# Fitting an antibody Fv to a betaproteobacterial toxin

The starting design is an antibody Fv with no well-defined placement on its target, a toxin from Betaproteobacteria. All structures here are modeled, so every effect on binding is a prediction rather than a measurement.

Target: MSRVRLRPQAELDILEIWTYIAEDNFAAADRWVDALNDSFALWATQPALGRPRDEVDAGLRSLAFGRYVVFYETLADGIDVIRVLHGSRDVDQAFNR

Starting design: VH: QVQLVQSGAEVKKPGASVKVSCKASGYTFRKDFFNWMRQAPGQGLEWMGWILAKGGLTKYADKFQGRVTFTLDTSISTAYMELSRLRSDDTAVYYCARGRRRLLLVPVYWGQGTLVTVSS VL: DVVMTQSPLSLPVTLGQPASISCRSSQSLEDNDVGSSLHWYLQKPGQSPQLLIYKISKRFSGVPDRFSGSGSGTDFTLKISRVEAEDVGVYYCMQSELIDSTFGQGTKLEIK

The predicted pose of the binder on its target:
Amino acid sequence: MSRVRLRPQAELDILEIWTYIAEDNFAAADRWVDALNDSFALWATQPALGRPRDEVDAGLRSLAFGRYVVFYETLADGIDVIRVLHGSRDVDQAFNR
Amino acid sequence: QVQLVQSGAEVKKPGASVKVSCKASGYTFRKDFFNWMRQAPGQGLEWMGWILAKGGLTKYADKFQGRVTFTLDTSISTAYMELSRLRSDDTAVYYCARGRRRLLLVPVYWGQGTLVTVSS
Amino acid sequence: DVVMTQSPLSLPVTLGQPASISCRSSQSLEDNDVGSSLHWYLQKPGQSPQLLIYKISKRFSGVPDRFSGSGSGTDFTLKISRVEAEDVGVYYCMQSELIDSTFGQGTKLEIK
């Protein structure tokens, strides 16, 4: 089975988004996380699917998930999720550039 | 009405551990942040961290990292705080608190407090 | 960590007079996507803390309208328009944040 690894900051990103949605609707927040995890599992089977983002950091790729952008790196056997950011976020700031 | 009922006062010797329970009632015990605070005699409130009922994720204040553990037993709607390697300056009233809808992270409902005395 | 600094630490007030408590944060507090903000609590003698004001200026359910909160950035204020005997206790500001939360040192309000 293809591997999905989450960096600690990505786990915090996901919790932040879950909390935001949960303020209005717990079930919607849980469905969002479940859908995100399903997407991670699918992308891990095709790690090269994402758009290269070498302009942000070497080896970085991104994929859209609704209004969020998932930043990841490839692993030999899957993906390493680096960040999950709202699409309106300043990418340079989020990656300390 | 949400109620948080904490376990009773404890007296411990230095070097021991203590486990304080916090039982929630009147609310579905699922996806809430449970905060833990303490208050030494005559002192202010100190945040110790939280545990999220969903998934059991925890955050500990740096001061307590490595000595404190938060756990949940969702089957009995009870949160626990365990503090190890107790010292006399751990003597305090320990509080649990939880949020509510629209205020998930904010301590809204507080337990009655549990006095833990650490003395030789 | 964000440091929350209250002043004054001791506040003797005559019944019926106004009171004002200041809280300053070491970093700017912004209402972001996860609701990081500032809250005020009252701990009456022998009781657990109770929420008075959340998100800077919103009164919690059952809190009398003589309590008001204001502020932005690093500077926040709790005001009591007319102090009553039941207002005696220690007031705390609190900054809430997903990865960290911090209380001020407290302000003891007493009737002189």

Residues are numbered sequentially along each chain, not by an antibody convention. Each step modifies the parent sequence, meaning the best design so far.

## Step 1: heavy-chain Leu52Asp/Lys54Phe/Leu103Arg and light-chain Leu98Val

Charges replace leucines in CDR-H2 and CDR-H3, a ring replaces a CDR-H2 lysine, and a CDR-L3 leucine is shortened. The original residues have no assignable partners. Together the changes are expected to hurt binding. The placement stays uncertain, so contacts cannot explain the result.

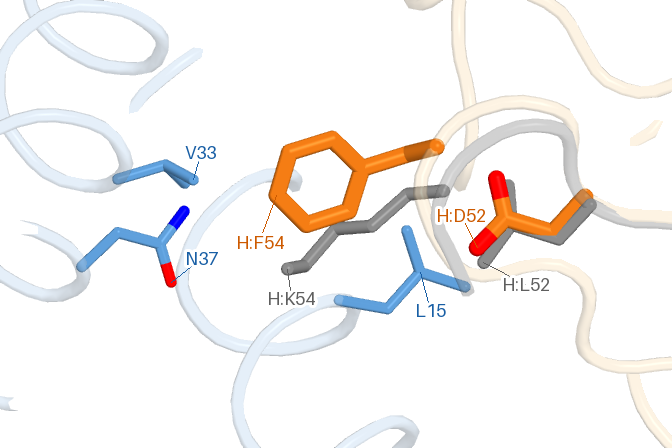
Heavy-chain Lys54Phe/Leu52Asp, with the old binder laid onto the new pose, showing old side chains in gray, new ones in orange and target Leu15, Val33 and Asn37 in blue. Only one of the repeated predictions is pictured each time, with dashes for its possible hydrogen bonds; the text counts only contacts that most of the models share.

## Step 2: heavy-chain Lys31Tyr and light-chain Leu98Ile

A CDR-H1 lysine becomes aromatic and the CDR-L3 leucine becomes its isomer, neither having established contacts beforehand. Predicted binding is about the same, and the parent sequence stays. Heavy-chain Tyr31 rests against target Trp18 and Phe26, while light-chain Ile98 meets target Leu15 and Glu16. These plausible contacts bring no clear advantage.

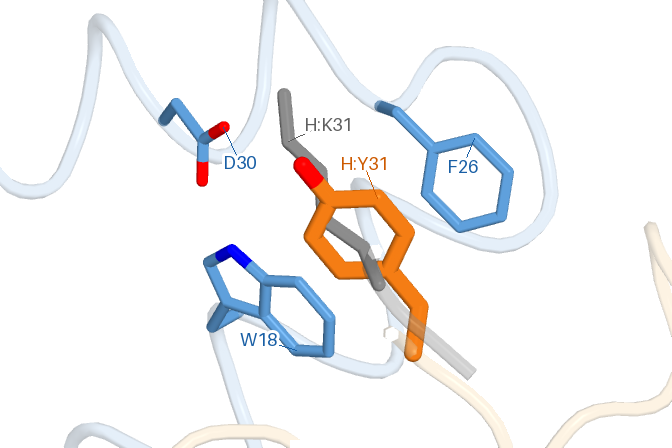
Heavy-chain Lys31Tyr with target Trp18, Phe26 and Asp30.

## Step 3: heavy-chain Asp32Leu/Phe33Pro and light-chain Asp33Ile/Leu98Val

Aspartates in CDR-H1 and CDR-L1 turn hydrophobic, proline enters CDR-H1, and valine enters CDR-L3, all at positions without known partners. This set is expected to hurt. No reliable pose emerges, though proline could distort its loop by restricting the backbone.

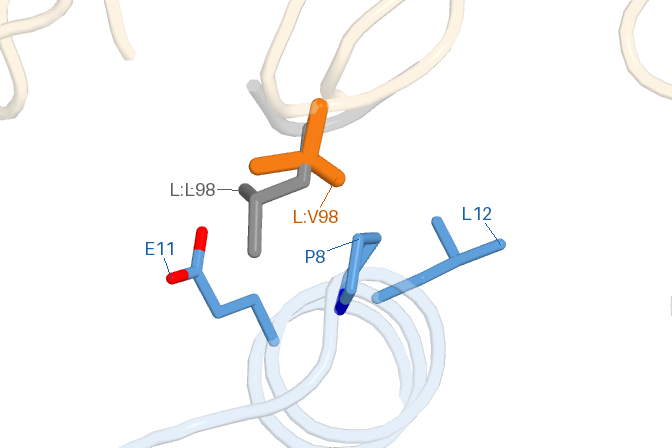
Light-chain Leu98Val with target Pro8, Glu11 and Leu12, the old binder laid onto the new pose.

## Step 4: heavy-chain Leu104Lys and light-chain Leu98Val

Two leucines with undefined contacts change, one in CDR-H3 gaining a charge and one in CDR-L3 losing a carbon. The pair is expected to hurt, and the binder's position remains unresolved. Light-chain Leu98Val has now appeared in three unfavorable variants, but never alone, so its own effect is unknown.

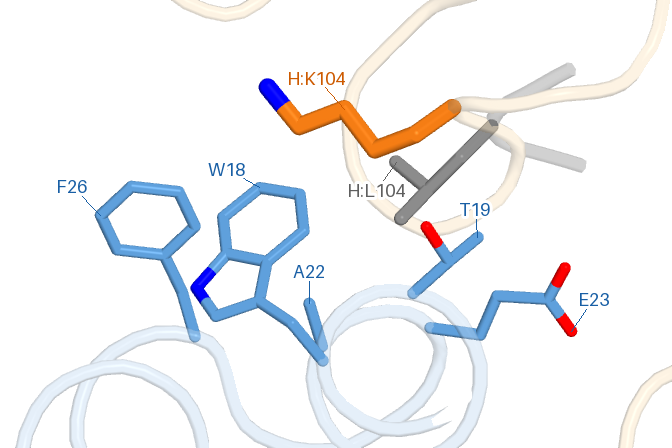
Heavy-chain Leu104Lys with target Trp18, Thr19, Ala22, Glu23 and Phe26.

## Step 5: heavy-chain Lys31His/Gly55Leu

Histidine replaces the CDR-H1 lysine, and leucine adds a side chain in CDR-H2. Neither old residue has a defined partner. The changes are expected to help greatly, and this variant becomes the parent sequence.

Heavy-chain His31 lies against target Trp18, Phe26 and Asp30 and forms a hydrogen bond to that aspartate. Heavy-chain Leu55 covers target Leu15, Trp18 and Val33. Histidine probably suits a border between aromatic and acidic residues, while leucine may bury a hydrophobic patch on the helices. The benefit cannot be divided between them.

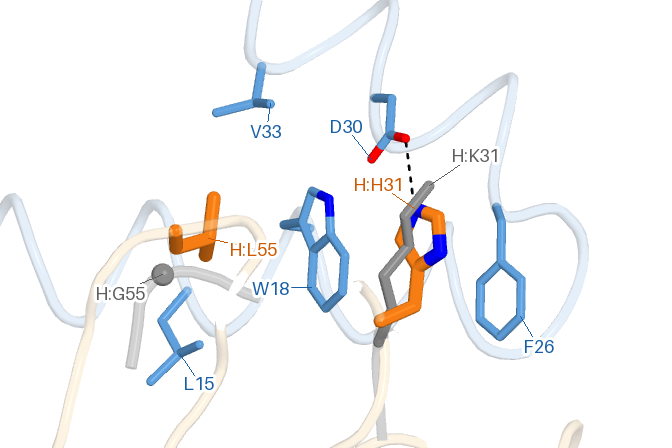
Heavy-chain Lys31His/Gly55Leu with target Leu15, Trp18, Phe26, Asp30 and Val33.

## Step 6: heavy-chain Phe29Ser/Lys54Arg/Arg102Gly and light-chain Asn32Pro

Heavy-chain Lys54 in CDR-H2 contacts target Trp18 and Asp30 and forms a salt bridge with Asp34. Heavy-chain Arg102 in CDR-H3 pairs with target Asp24 and hydrogen-bonds through its backbone to Glu23. The other two residues, in CDR-H1 and CDR-L1, make no consistent contact. The combination is expected to help, and all four changes carry forward.

Heavy-chain Arg54 keeps the packing and forms salt bridges with both target Asp30 and Asp34. Heavy-chain Gly102 retains the backbone bond, heavy-chain Ser29 grazes target Phe26, and light-chain Pro32 has no lasting partner. The salt bridge to target Asp24 disappears, as do heavy-chain Arg101's hydrogen bond to that residue's backbone and light-chain Val34's contact with target Glu16. Arginine's broad guanidinium group, spanning two acids, may outweigh these losses, although no variant isolates it.

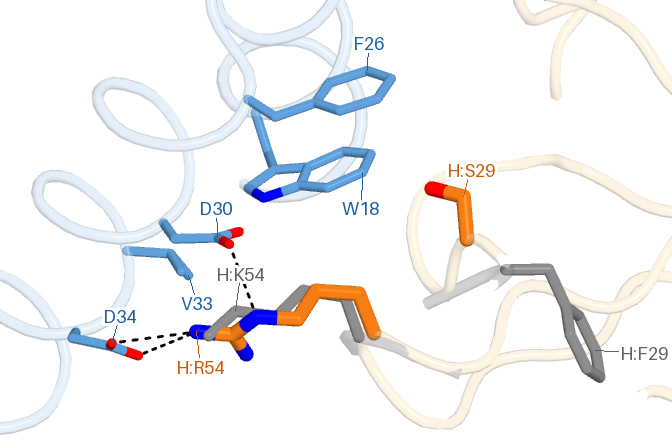
Heavy-chain Lys54Arg/Phe29Ser with target Trp18, Phe26, Asp30, Val33 and Asp34.

## Step 7: heavy-chain Leu55Tyr/Arg100Glu/Arg101Phe/Gly102Arg

Heavy-chain Leu55 sits on target Leu15, Trp18 and Val33. In CDR-H3, Arg100 brushes target Glu23, Arg101 lies along target Glu23, Asp24 and Phe26, and Gly102 supplies its backbone bond. Replacing them is expected to hurt severely. The binder loses its defined placement, perhaps because tyrosine crowds the hydrophobic patch or a less positive loop suits the target's acids poorly.

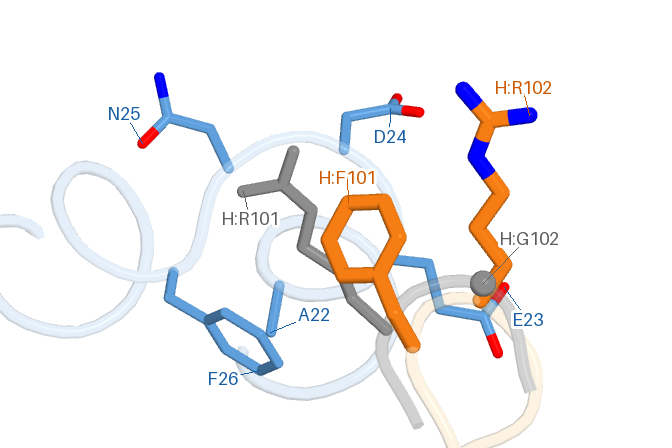
Heavy-chain Arg101Phe/Gly102Arg with target Ala22, Glu23, Asp24, Asn25 and Phe26.

## Step 8: heavy-chain His31Tyr/Leu57Phe/Arg100Thr/Leu104Phe

Heavy-chain His31 bonds to target Asp30, Leu57 in CDR-H2 meets target Glu11 and Leu15, and Arg100 skims target Glu23. Heavy-chain Leu104 nestles among target Ala22, Glu23 and Phe26, with a backbone bond to the glutamate. These changes are expected to hurt greatly. The new contacts are uncertain, but three larger rings may be hard to accommodate, and histidine's hydrogen bond may go unreplaced.

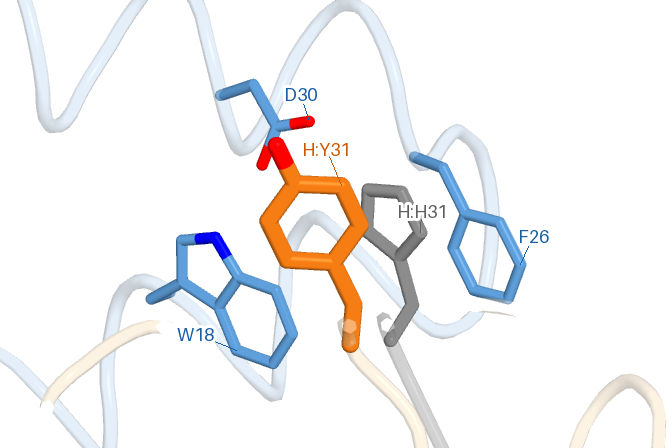
Heavy-chain His31Tyr with target Trp18, Phe26 and Asp30, the variant laid onto the earlier design's pose.

## Step 9: heavy-chain Phe33Pro/Leu57Met/Arg101Pro and light-chain Leu98Ile

Heavy-chain Phe33 presses against target Leu15, Trp18 and Thr19, Leu57 against target Glu11 and Leu15, and Arg101 against target Glu23, Asp24 and Phe26. Light-chain Leu98 covers target Leu12, Leu15 and Glu16. The step is expected to hurt badly and leaves no dependable pose. The prolines are plausible causes, since each removes a contacting side chain and constrains a loop.

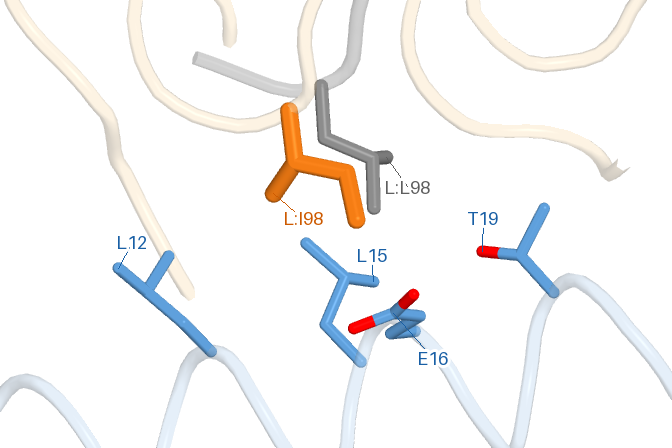
Light-chain Leu98Ile with target Leu12, Leu15, Glu16 and Thr19.

## Step 10: heavy-chain Arg100Ala/Leu104Ile

In CDR-H3, Arg100 only just reaches target Glu23, whereas Leu104 fits against target Ala22, Glu23 and Phe26. Trimming one and reshaping the other is expected to hurt.

Heavy-chain Ala100 makes no persistent contact. Heavy-chain Ile104 keeps the backbone bond and its packing with target Glu23 and Phe26, but trades Ala22 for Trp18 and Thr19. Heavy-chain Leu55 also loses target Leu15. Branching nearer the backbone may shift the fit, and the missing positive charge could contribute.

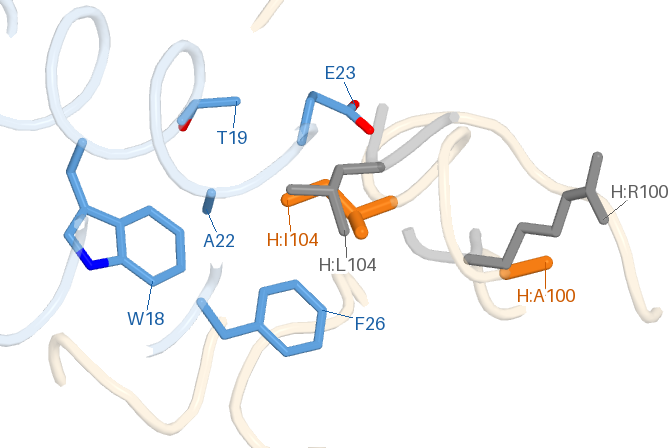
Heavy-chain Leu104Ile/Arg100Ala with target Trp18, Thr19, Ala22, Glu23 and Phe26.

## Step 11: heavy-chain Ser29Val/Arg101Thr/Leu104Trp/Leu105Phe

Heavy-chain Ser29 and Leu105 lightly touch target Phe26 and Glu23, respectively, while heavy-chain Arg101 and Leu104 each lean on both. The replacements are expected to hurt considerably. With no settled pose the cause is unclear, but tryptophan may overfill the leucine's site, and threonine lacks arginine's reach and charge.

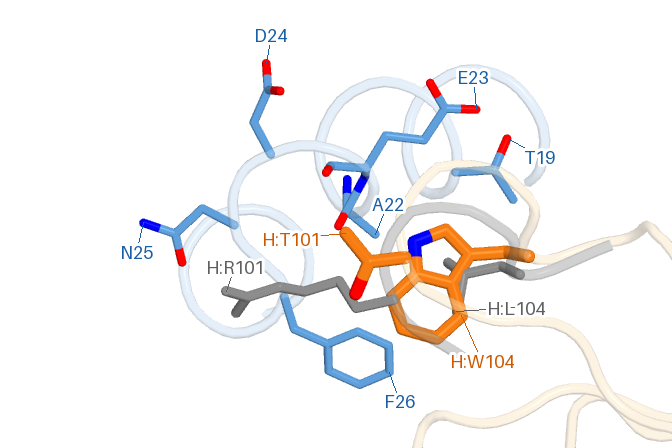
Heavy-chain Leu104Trp/Arg101Thr with target Thr19, Ala22, Glu23, Asp24, Asn25 and Phe26.

## Step 12: heavy-chain Phe33Tyr/Leu52His/Leu105Phe and light-chain Asp33Lys

Heavy-chain Phe33 and Leu52 both rest on target Trp18. Heavy-chain Leu105 grazes target Glu23, and light-chain Asp33 grazes target Glu16 and Arg89. Changing all four is expected to hurt greatly. The variant cannot be placed reliably; one possibility is that polar groups are costly to bury beside the tryptophan.

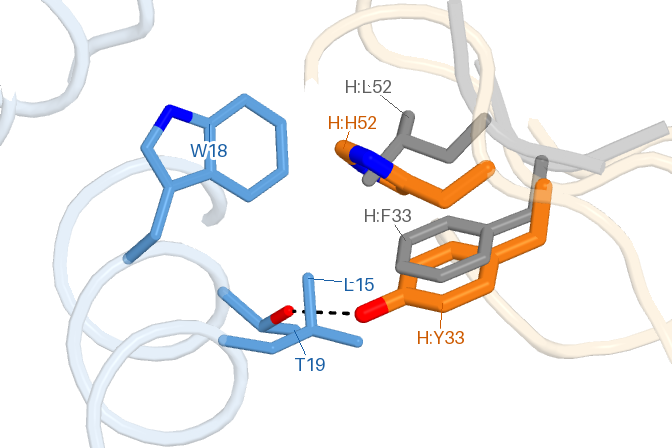
Heavy-chain Phe33Tyr/Leu52His with target Leu15, Trp18 and Thr19.

## Step 13: heavy-chain Leu52Phe/Arg100His/Arg101Asn and light-chain Asp33Asn

Heavy-chain Leu52 contacts target Trp18, and heavy-chain Arg101 spans target Glu23, Asp24 and Phe26. The other two residues make only glancing contacts. This set is expected to hurt severely.

Heavy-chain Phe52 reaches target Leu15 as well as Trp18, but heavy-chain Asn101 merely brushes target Phe26, and heavy-chain His100 and light-chain Asn33 have no stable partners. Heavy-chain Gly102 and Leu103 lose their backbone bonds to target Glu23, and heavy-chain Leu104 leaves target Ala22. Removing both arginines probably loosens CDR-H3 more than the added packing can offset.

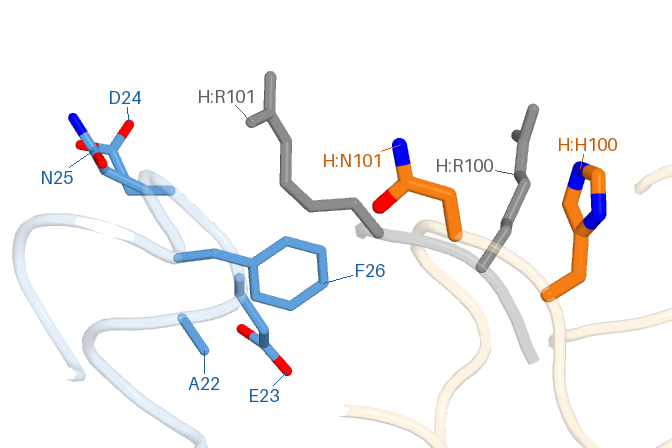
Heavy-chain Arg101Asn/Arg100His with target Ala22, Glu23, Asp24, Asn25 and Phe26.

## Step 14: heavy-chain Arg54His/Arg101Asn/Leu103Arg/Leu104His

Heavy-chain Arg54 bridges target Asp30 and Asp34. In CDR-H3, Arg101 and Leu104 contact target Glu23 and Phe26, and the backbones of both leucines bond to that glutamate. The changes are expected to hurt badly, and no clear pose remains. Histidine, shorter than arginine and mostly neutral, is unlikely to preserve both salt bridges, though the CDR-H3 changes may matter as much.

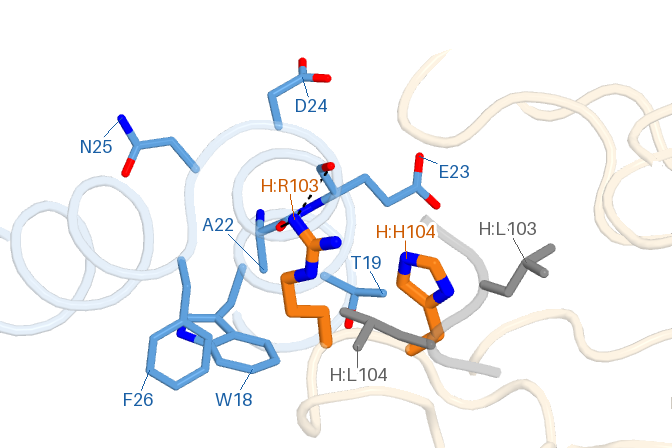
Heavy-chain Leu104His/Leu103Arg with target Trp18, Thr19, Ala22, Glu23, Asp24, Asn25 and Phe26.

## Step 15: heavy-chain Leu103Met/Leu104Lys

Both CDR-H3 leucines hold target Glu23 through their backbones, and the second also sits against target Ala22, Glu23 and Phe26. Exchanging them is expected to hurt greatly.

The backbone bonds survive, but heavy-chain Lys104 packs only against target Glu23. Heavy-chain Arg101 regains its bond to the backbone of target Asp24 while losing Phe26. Lost hydrophobic contact is the likely cost, suggesting that a nearby acid is not enough to make a site suit lysine.

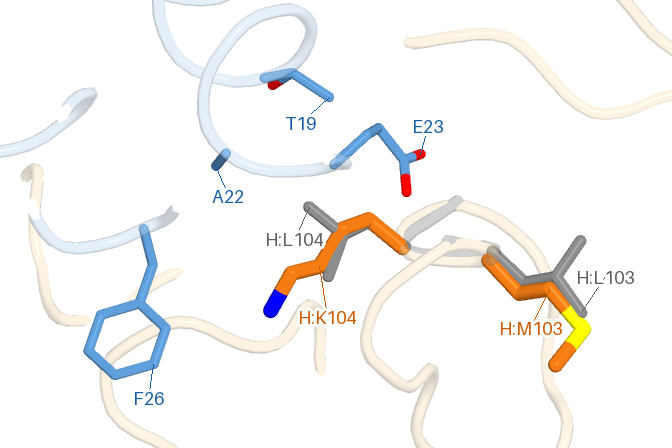
Heavy-chain Leu104Lys/Leu103Met with target Thr19, Ala22, Glu23 and Phe26.

## The resulting design

The best design comes from step 6 and carries heavy-chain Phe29Ser/Lys31His/Lys54Arg/Gly55Leu/Arg102Gly and light-chain Asn32Pro. It is predicted to bind far better than the start, with moderate confidence in the modeled interface.

Final design: VH: QVQLVQSGAEVKKPGASVKVSCKASGYTSRHDFFNWMRQAPGQGLEWMGWILARLGLTKYADKFQGRVTFTLDTSISTAYMELSRLRSDDTAVYYCARGRRGLLLVPVYWGQGTLVTVSS VL: DVVMTQSPLSLPVTLGQPASISCRSSQSLEDPDVGSSLHWYLQKPGQSPQLLIYKISKRFSGVPDRFSGSGSGTDFTLKISRVEAEDVGVYYCMQSELIDSTFGQGTKLEIK

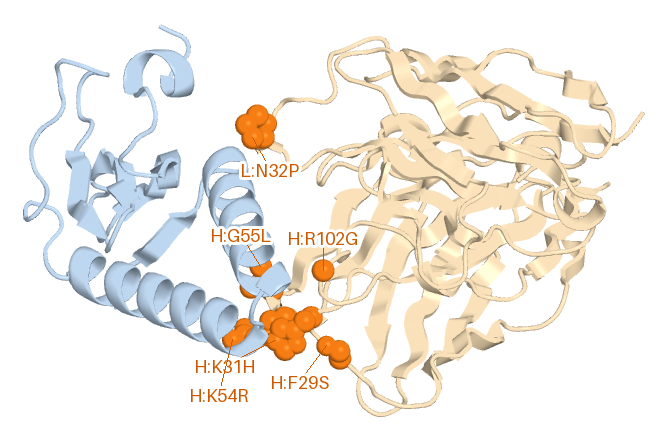
The final complex, with the target pale blue, the binder pale orange and side chains that differ from the start as orange spheres.

## What the target wants from a binder

The predictions favor hydrophobic cover for the helical surface around target Leu12, Leu15, Trp18 and Val33, supplied by heavy-chain Phe33, Trp50, Leu52, Leu55 and Leu57 and light-chain Leu98 and Ile99. At its edge they favor a hydrogen-bonding ring, heavy-chain His31, beside target Asp30, and a long positive side chain, heavy-chain Arg54, between target Asp30 and Asp34.

In CDR-H3, the favored arrangement directs the backbone of heavy-chain residues 102 to 104 at target Glu23. It keeps arginine at heavy-chain position 101 beside the target's acids, and leucine at position 104 against target Ala22 and Phe26.

The predictions disfavor variants that replace heavy-chain Leu104, remove heavy-chain Arg100 or Arg101, put proline at heavy-chain position 33, or add polarity at heavy-chain positions 33 and 52. Every step combines changes, so these preferences for single positions remain inferences.